# Side-chain changes in a minibinder against a DUF86 protein

The target was a DUF86 domain-containing protein from Bacteroidales.

Target sequence: MFDKDIALDSLLNIESALNLIIERAAVANTPDDFLCSPDGMLHLDAICMNLIALGEAVKGLDKITKGELLVRYPEIYWSGVMKMRDKIAHHYFEMDAEVVYKTLKEDIPMMLPVIHRIMKDINSL

Starting binder sequence: GKKERKKRLFMLLFNMYQTALDLAAAGKYEDAFAVALEAFEIVSEDIANDDGDEDTKDETMTLIIFLIYLARMLRFLTPTLEKEAQ

The predicted pose of the binder on its target:
Amino acid sequence: MFDKDIALDSLLNIESALNLIIERAAVANTPDDFLCSPDGMLHLDAICMNLIALGEAVKGLDKITKGELLVRYPEIYWSGVMKMRDKIAHHYFEMDAEVVYKTLKEDIPMMLPVIHRIMKDINSL
Amino acid sequence: GKKERKKRLFMLLFNMYQTALDLAAAGKYEDAFAVALEAFEIVSEDIANDDGDEDTKDETMTLIIFLIYLARMLRFLTPTLEKEAQ
């Protein structure tokens, strides 16, 4: 069994990271919006930093919960989120803005309701 | 510990980068440059003093990625500051 208060603090940090990613991504309506100006490219860099932060926060939550919590919510590919730093580091000069854009618009918003459900469920444990 | 210190440094640099970006978006290019330069100097010093410890390899890799992003922000801001000085 894991410490609920520490896990809840970790979940709040994950929620905060998701909200910031969504906010930063809102400046772009197409993948090209990240690529057509230096400002767009700096936003993409900021998003990549935030994706790394998100991956680290999820790894931390998995450690805090001894691998027993996240497995209950298989609708999110948690191991893919945890590998985000490695993906960004290994593909730094090869990163496809279209793939990142798709992640931001399709995958990231799906995580937020799941995080909220975990917060609600953890109080019942 | 060394790992925990690097994780705290990661969060500091992350927050400084976000601040610099917000300042630049507000047209405060000198302030953005100062924050980004300070962050760049902090992470550069940590990397230069790194002892190659395998236990902190992942944290050090993250800091190197942040150094690259900070260098790109400084390059972006340099022409903007030169243009505004004229």

All structures and changes in binding described here were computed predictions, not measurements.

## p.Phe10Ile, p.Tyr17Ile and p.Asp58Tyr

The first candidate carried the binder mutations p.Phe10Ile, p.Tyr17Ile and p.Asp58Tyr, and the modelled interface deteriorated sharply. In the starting design, Phe10 had rested against target Ile52 and Ala53, Tyr17 had covered target Asp45, Ala46 and Met49, and Asp58 had formed a salt bridge with target Arg85. No reliable pose emerged, perhaps because aromatic surface and a charge pair were removed together. The start remained the template, meaning the best design so far and the basis for the next candidate.

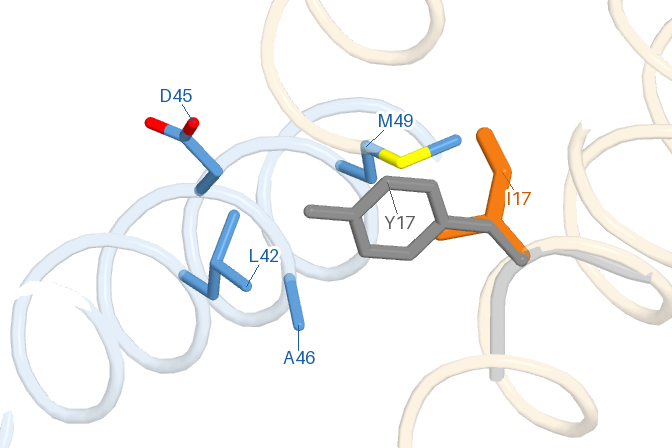
The p.Tyr17Ile variant is laid onto the earlier pose, with the old side chain gray, the new one orange, and target Leu42, Asp45, Ala46 and Met49 blue. These views use one predicted model apiece and draw its polar contacts as dashes; the description keeps to bonds found in a majority of the models.

## p.Phe66Trp and p.Tyr69Ser

With p.Phe66Trp and p.Tyr69Ser, the modelled interface deteriorated greatly. Both original rings had touched target Met49, and Tyr69 had also reached target Asp45, Cys48 and Tyr92. Serine was probably too small to cover this patch, while tryptophan may have crowded it, although the binder could not be placed with confidence.

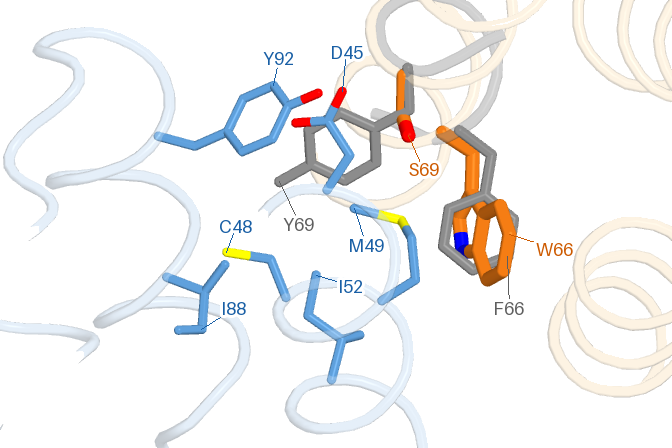
Mutations p.Tyr69Ser and p.Phe66Trp are shown with target Asp45, Cys48, Met49 and Tyr92.

## p.Phe66Trp and p.Arg72Lys

Pairing p.Phe66Trp with p.Arg72Lys also caused a large predicted deterioration. Binder Arg72 had formed a salt bridge with target Asp45 and had both packed against and hydrogen-bonded to target Tyr92. Since lysine preserved the charge, the bulky tryptophan was a plausible cause, but there was no dependable pose and neither mutation was tested alone.

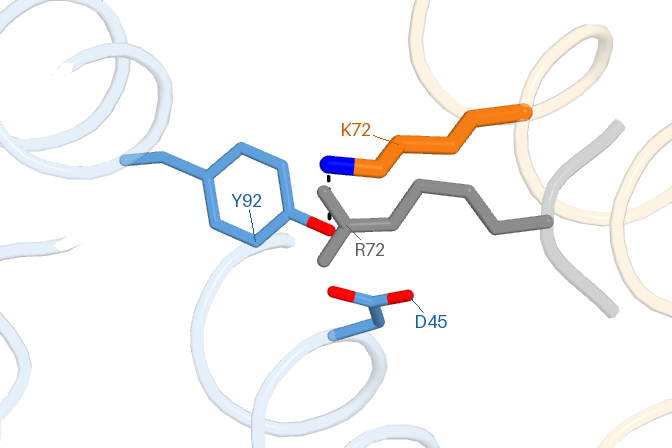
Mutation p.Arg72Lys is shown with target Asp45 and Tyr92.

## p.Tyr17Leu, p.Leu21Tyr and p.Phe76Asn

The modelled interface deteriorated under p.Tyr17Leu, p.Leu21Tyr and p.Phe76Asn. In the template, Leu21 lay against target Arg24 and His43, and Phe76 against target Pro38 and Leu42. The candidate's pose was uncertain. Polar asparagine may have suited the latter, hydrophobic pair poorly, and losing the binder's Tyr17 ring may also have cost packing.

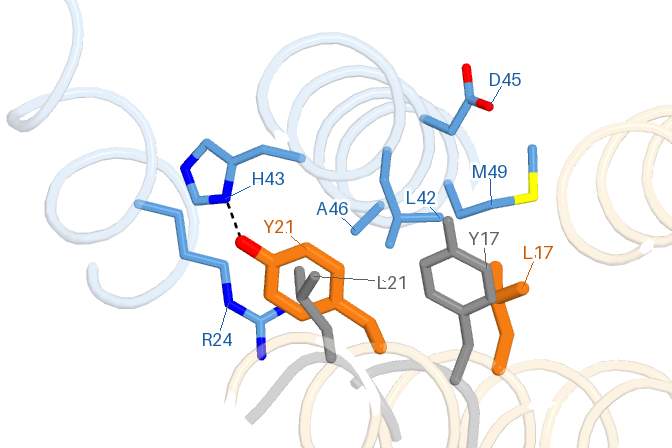
Mutations p.Leu21Tyr and p.Tyr17Leu appear beside target Arg24, His43, Ala46 and Met49.

## p.Gln18Trp and p.Arg72Asn

This candidate combined p.Gln18Trp with p.Arg72Asn, and its modelled interface deteriorated. Binder Gln18 had touched target Leu20 and hydrogen-bonded to Arg24. Tryptophan instead spread over target Arg24, His43, Ala46 and Ile47 and bonded to Asn50. Binder Asn72 kept the hydrogen bond to target Tyr92 but lost the salt bridge, and binder Phe10 lost its packing. The large ring's new contacts apparently did not offset these losses.

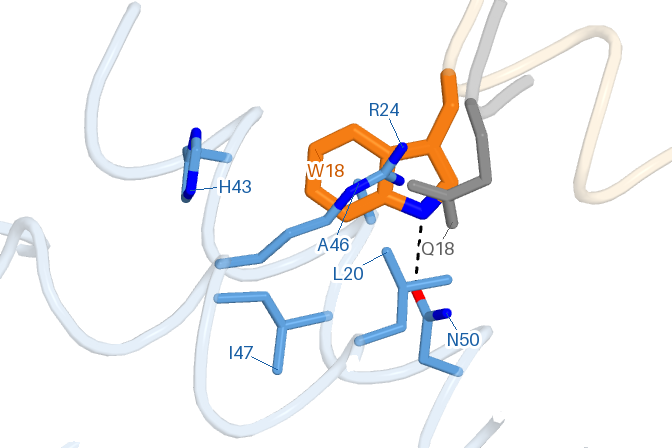
Mutation p.Gln18Trp is shown among target Arg24, His43, Ala46, Ile47 and Asn50.

## p.Phe14Arg, p.Phe66Glu and p.Tyr69Gln

After p.Phe14Arg, p.Phe66Glu and p.Tyr69Gln, the modelled interface deteriorated severely, leaving no trustworthy pose. Each of the original rings had contacted target Met49. Methionine's nonpolar side chain generally prefers hydrophobic neighbours, so surrounding it with charged and polar groups probably made burial costly.

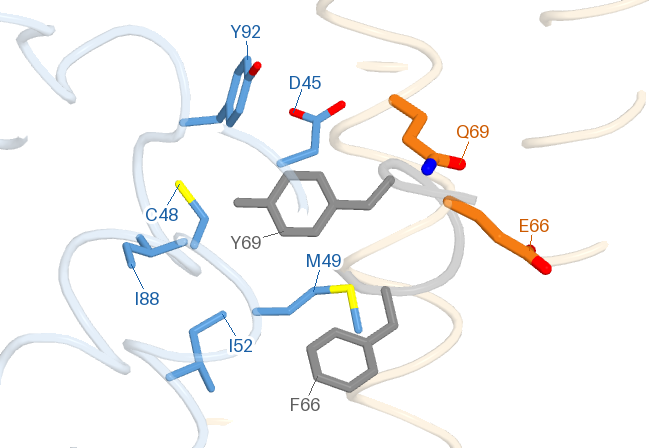
Mutations p.Tyr69Gln and p.Phe66Glu appear with target Asp45, Cys48, Met49 and Tyr92.

## p.Asp22Thr and p.Asp58Lys

Mutations p.Asp22Thr and p.Asp58Lys brought a steep deterioration of the modelled interface. The binder's aspartates had paired with target Arg24 and Arg85, respectively. Threonine removed one negative charge and lysine reversed the other. No convincing pose resulted, consistent with a need for acidic partners opposite these arginines.

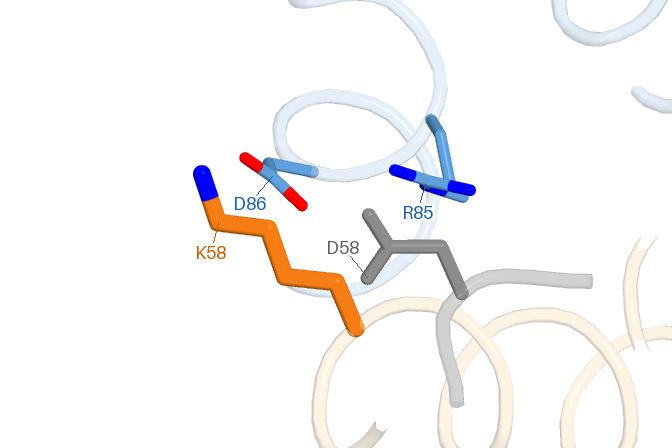
Mutation p.Asp58Lys is shown with target Arg85 and Asp86.

## p.Asp22Ala, p.Ile65Tyr and p.Arg72His

When p.Asp22Ala, p.Ile65Tyr and p.Arg72His were combined, the modelled interface deteriorated markedly. Alanine could not maintain the salt bridge to target Arg24, and the shorter, mostly neutral histidine was unlikely to maintain the one to target Asp45. Tyrosine also added bulk where binder Ile65 had met target Ala89. Without a reliable pose, these explanations remained tentative.

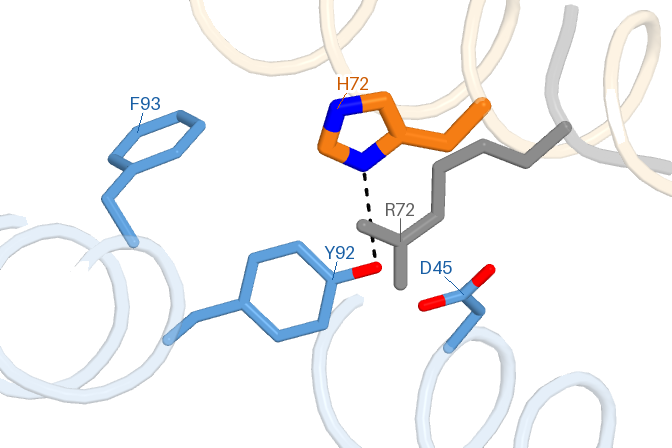
Mutation p.Arg72His appears beside target Asp45, Tyr92 and Phe93.

## p.Gln18Asn and p.Leu21Phe

With p.Gln18Asn and p.Leu21Phe, both in the binder's first helix, the modelled interface improved greatly. Phe21 retained leucine's contacts with target Arg24 and His43 and extended to Leu42 and Ala46. The shorter Asn18 gave up target Leu20 but still hydrogen-bonded to Arg24. The ring plausibly filled this site more completely, although the mutations were not separated. This candidate became the template.

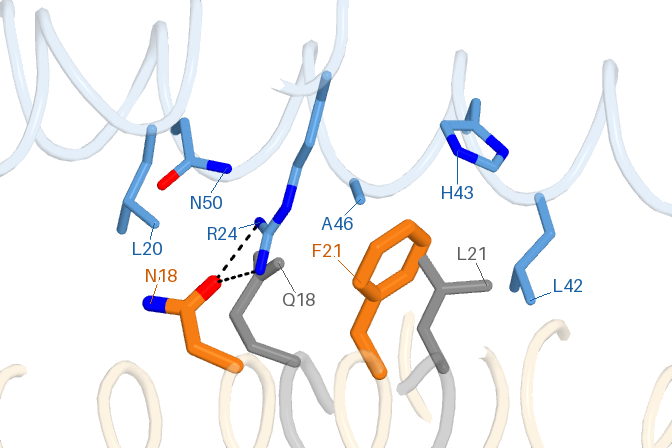
Mutations p.Leu21Phe and p.Gln18Asn are shown with target Leu20, Arg24, Leu42, His43 and Ala46.

## p.Tyr17Phe, p.Tyr69Val and p.Arg72Phe

Against the new template, p.Tyr17Phe, p.Tyr69Val and p.Arg72Phe made the modelled interface deteriorate. Binder Phe17 still covered target Ala46 and Met49. However, Val69 no longer reached target Cys48, and Phe72 exchanged the salt bridge to target Asp45 for contact with Met95. These losses in the binder's third helix seemed the likelier cause.

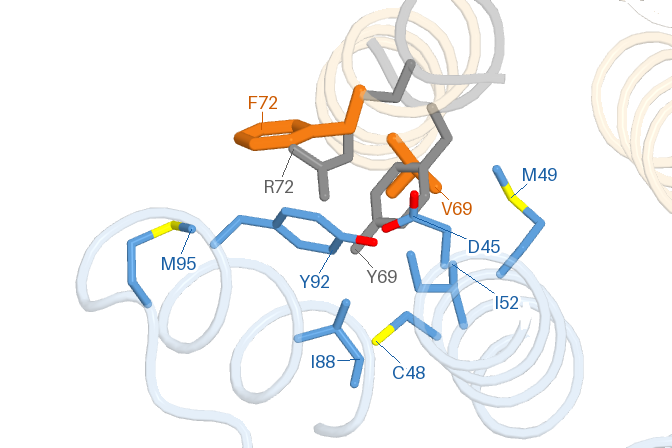
Mutations p.Tyr69Val and p.Arg72Phe appear with target Asp45, Cys48, Tyr92 and Met95.

## p.Phe21Asp and p.Arg72Pro

The candidate bearing p.Phe21Asp and p.Arg72Pro showed a severe predicted deterioration and had no well-defined pose. Aspartate put a small, charged group where the ring had covered target Leu42 and Ala46. Proline removed the charge facing target Asp45 and, lacking a backbone amide hydrogen, may have disrupted the binder's third helix.

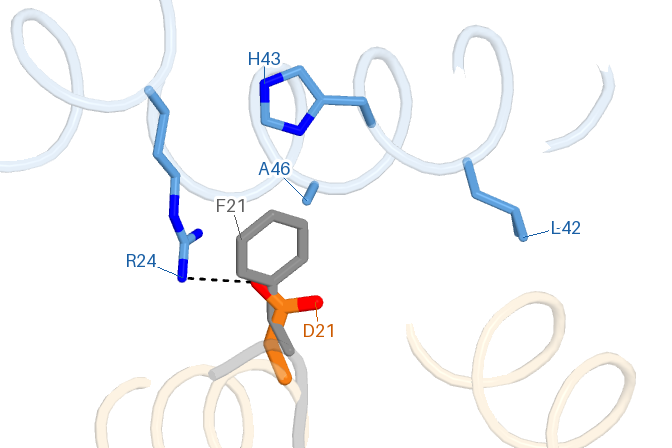
Mutation p.Phe21Asp is shown among target Arg24, Leu42, His43 and Ala46.

## p.Phe14Val, p.Ala24Tyr and p.Thr62Asn

The modelled interface improved under p.Phe14Val, p.Ala24Tyr and p.Thr62Asn. Binder Ala24 had made no consistent contact, whereas tyrosine lay against target Leu42 and hydrogen-bonded to Asp39. Binder Asn62 kept threonine's hydrogen bond to target Arg85 and added one to Glu56, as suits an amide that can both accept and donate. Val14 kept target Ala53 but left target Asn50, which now bonded to binder Asn18. The added polar contacts probably helped, and all three mutations entered the template.

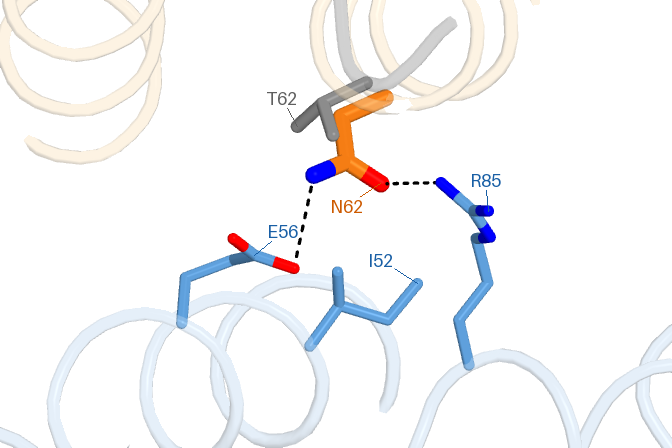
Mutation p.Thr62Asn appears beside target Ile52, Glu56 and Arg85.

## p.Ala25Val and p.Phe66Ala

Together, p.Ala25Val and p.Phe66Ala improved the modelled interface and were carried forward. Binder position 25 had no lasting target contact before or after. Ala66 still touched target Met49, and binder Phe10 regained target Ile52. The contacts did not clearly explain the gain, though relief of crowding at position 66 would fit the poor results of both candidates with tryptophan there.

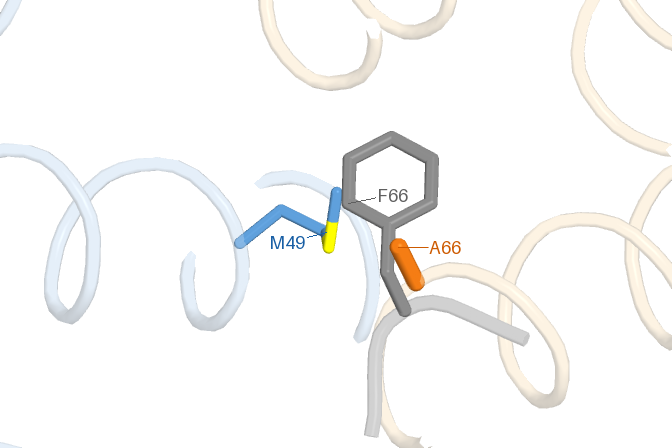
Mutation p.Phe66Ala is shown with target Met49.

## p.Asn18Glu and p.Arg72Asn

Introducing p.Asn18Glu and p.Arg72Asn left the modelled interface essentially unchanged, so the template was retained. Binder Glu18 turned a hydrogen bond with target Arg24 into a salt bridge, while Asn72 reduced the salt bridge with target Asp45 to a hydrogen bond. The effects may have cancelled, or both may have been small.

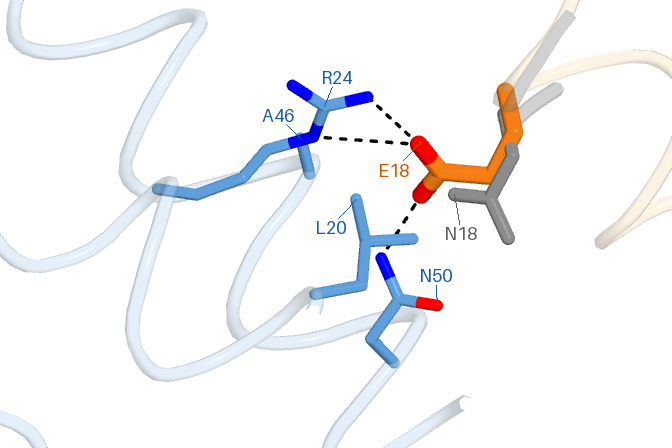
Mutation p.Asn18Glu appears with target Leu20, Arg24 and Asn50.

## p.Asn18Glu, p.Phe21Thr and p.Tyr69Val

A large deterioration of the modelled interface followed p.Asn18Glu, p.Phe21Thr and p.Tyr69Val. Binder Glu18 made the same contacts as in the preceding candidate, which pointed toward the lost rings. Thr21 fell short of target His43 and Ala46, and Val69 lost target Cys48, although it gained Tyr92. Binder Met61 and Ile64 also parted from target Phe93.

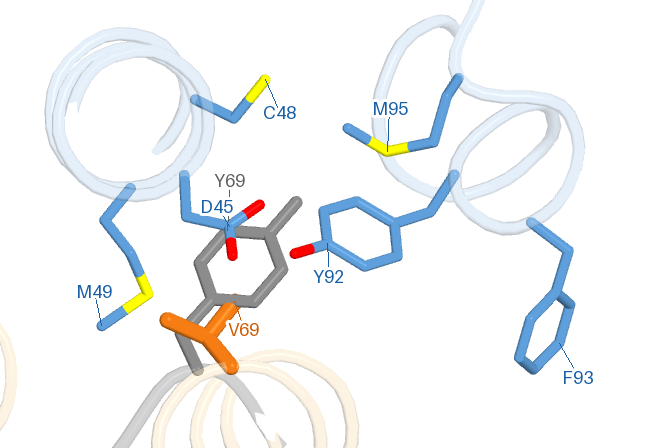
Mutation p.Tyr69Val is shown among target Asp45, Cys48, Met49 and Tyr92.

## p.Asn18Gln, p.Tyr24Ser and p.Arg72Lys

With p.Asn18Gln, p.Tyr24Ser and p.Arg72Lys, the modelled interface deteriorated. Binder Gln18 kept the hydrogen bonds to target Arg24 and Asn50 but lost Leu20, and Lys72 preserved the salt bridge to target Asp45. Ser24 lost the bond to target Asp39 and only grazed Leu42, suggesting that a hydroxyl needed tyrosine's reach here. Binder Met61, Ile64 and Ile65 also lost their packing against target Phe93.

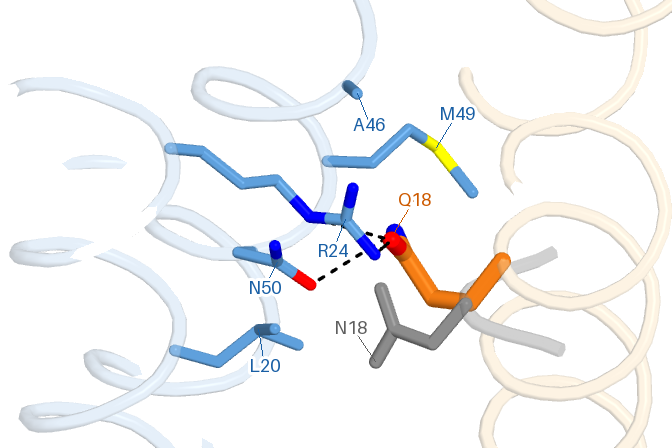
Mutation p.Asn18Gln appears beside target Leu20, Arg24 and Asn50.

## p.Val14Trp and p.Tyr69Asn

Combining p.Val14Trp with p.Tyr69Asn made the modelled interface deteriorate sharply. Binder Trp14 gained contacts with target Ala17, Leu20 and Asn50, while Asn69 replaced tyrosine's broad packing with a hydrogen bond to target Asp45. The binder shifted, Asp58 lost its bonds to target Arg85, and binder Asp22 and Glu59 approached the like charges of target Glu23 and Glu56. Added bulk on one helix and lost support on the other may have displaced it.

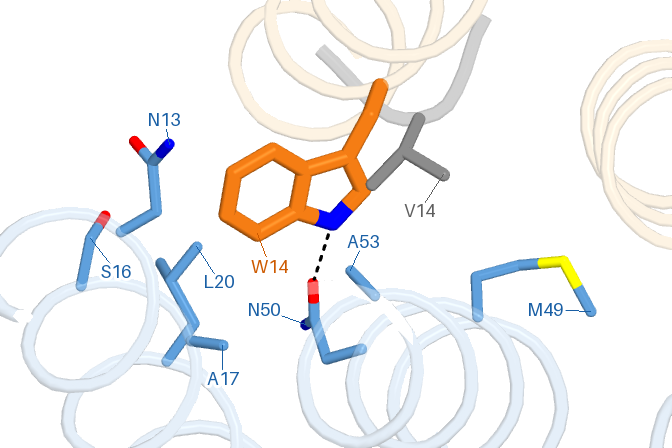
Mutation p.Val14Trp is shown with target Ala17, Leu20, Asn50 and Ala53.

## p.Glu4Phe, p.Asp22Glu and p.Phe76Val

Under p.Glu4Phe, p.Asp22Glu and p.Phe76Val, the modelled interface held about steady, and the template was kept. Binder Phe4 lost the salt bridge to target Lys63. Glu22 still paired with target Arg24, though near the negative Glu23, and Val76 still touched target Pro38 and Leu42. Preserving charge at binder position 22 and hydrophobicity at 76 seemed sufficient.

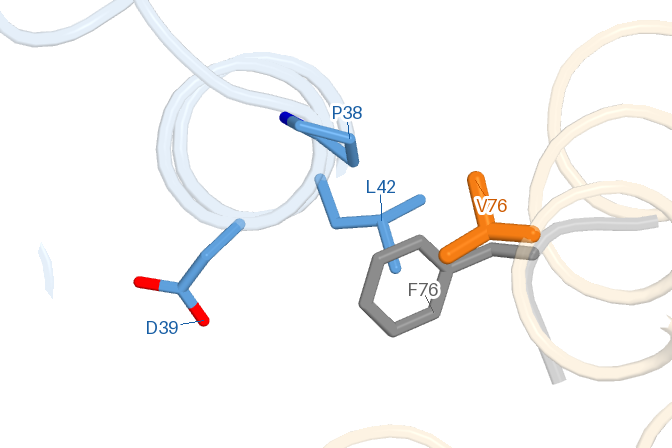
Mutation p.Phe76Val appears with target Pro38, Asp39 and Leu42.

## The final design and the target's preferences

The best design overall carried p.Phe14Val, p.Gln18Asn, p.Leu21Phe, p.Ala24Tyr, p.Ala25Val, p.Thr62Asn and p.Phe66Ala. Its modelled interface was greatly improved over the start and was predicted with confidence.

Final binder sequence: GKKERKKRLFMLLVNMYNTAFDLYVAGKYEDAFAVALEAFEIVSEDIANDDGDEDTKDETMNLIIALIYLARMLRFLTPTLEKEAQ

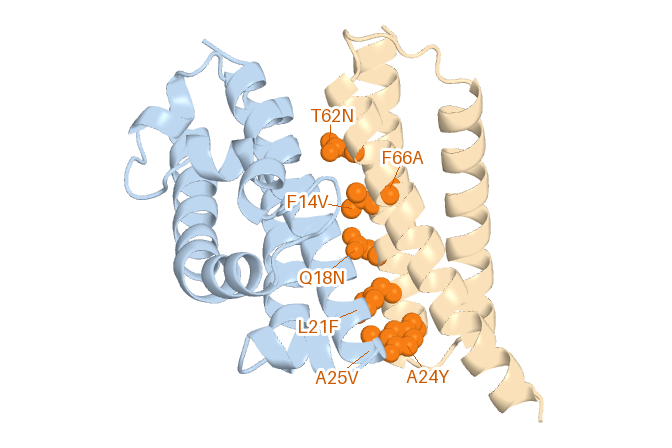
The whole final complex shows the target in pale blue and the binder in pale orange, with side chains that differ from the start as orange spheres.

The binder's first and third helices carried the interface, and because mutations always came in groups, preferences at individual positions remained inferences. The predictions favored aromatic side chains at several binder positions: Phe21 against target Arg24, Leu42, His43 and Ala46, Tyr24 reaching target Asp39, and Tyr69 over target Asp45, Cys48 and Met49. The best design also retained binder Phe10 and Tyr17, along with hydrophobic Met61, Ile64, Ile65 and Ile68 around target Phe93. Small nonpolar residues suited binder positions 14 and 66, and valine appeared adequate at 76.

Among polar contacts, the predictions favored acids at binder positions 22 and 58, opposite target Arg24 and Arg85. They also favored a hydrogen-bonding residue at 18 for target Arg24 and Asn50, asparagine at 62 between target Glu56 and Arg85, and a polar partner such as arginine at 72 for target Asp45. They disfavored candidates that shrank binder positions 17, 21 or 69, removed the charges at 22 or 58, placed tryptophan at 14, 18 or 66, put proline in the third helix, or surrounded target Met49 with charged groups.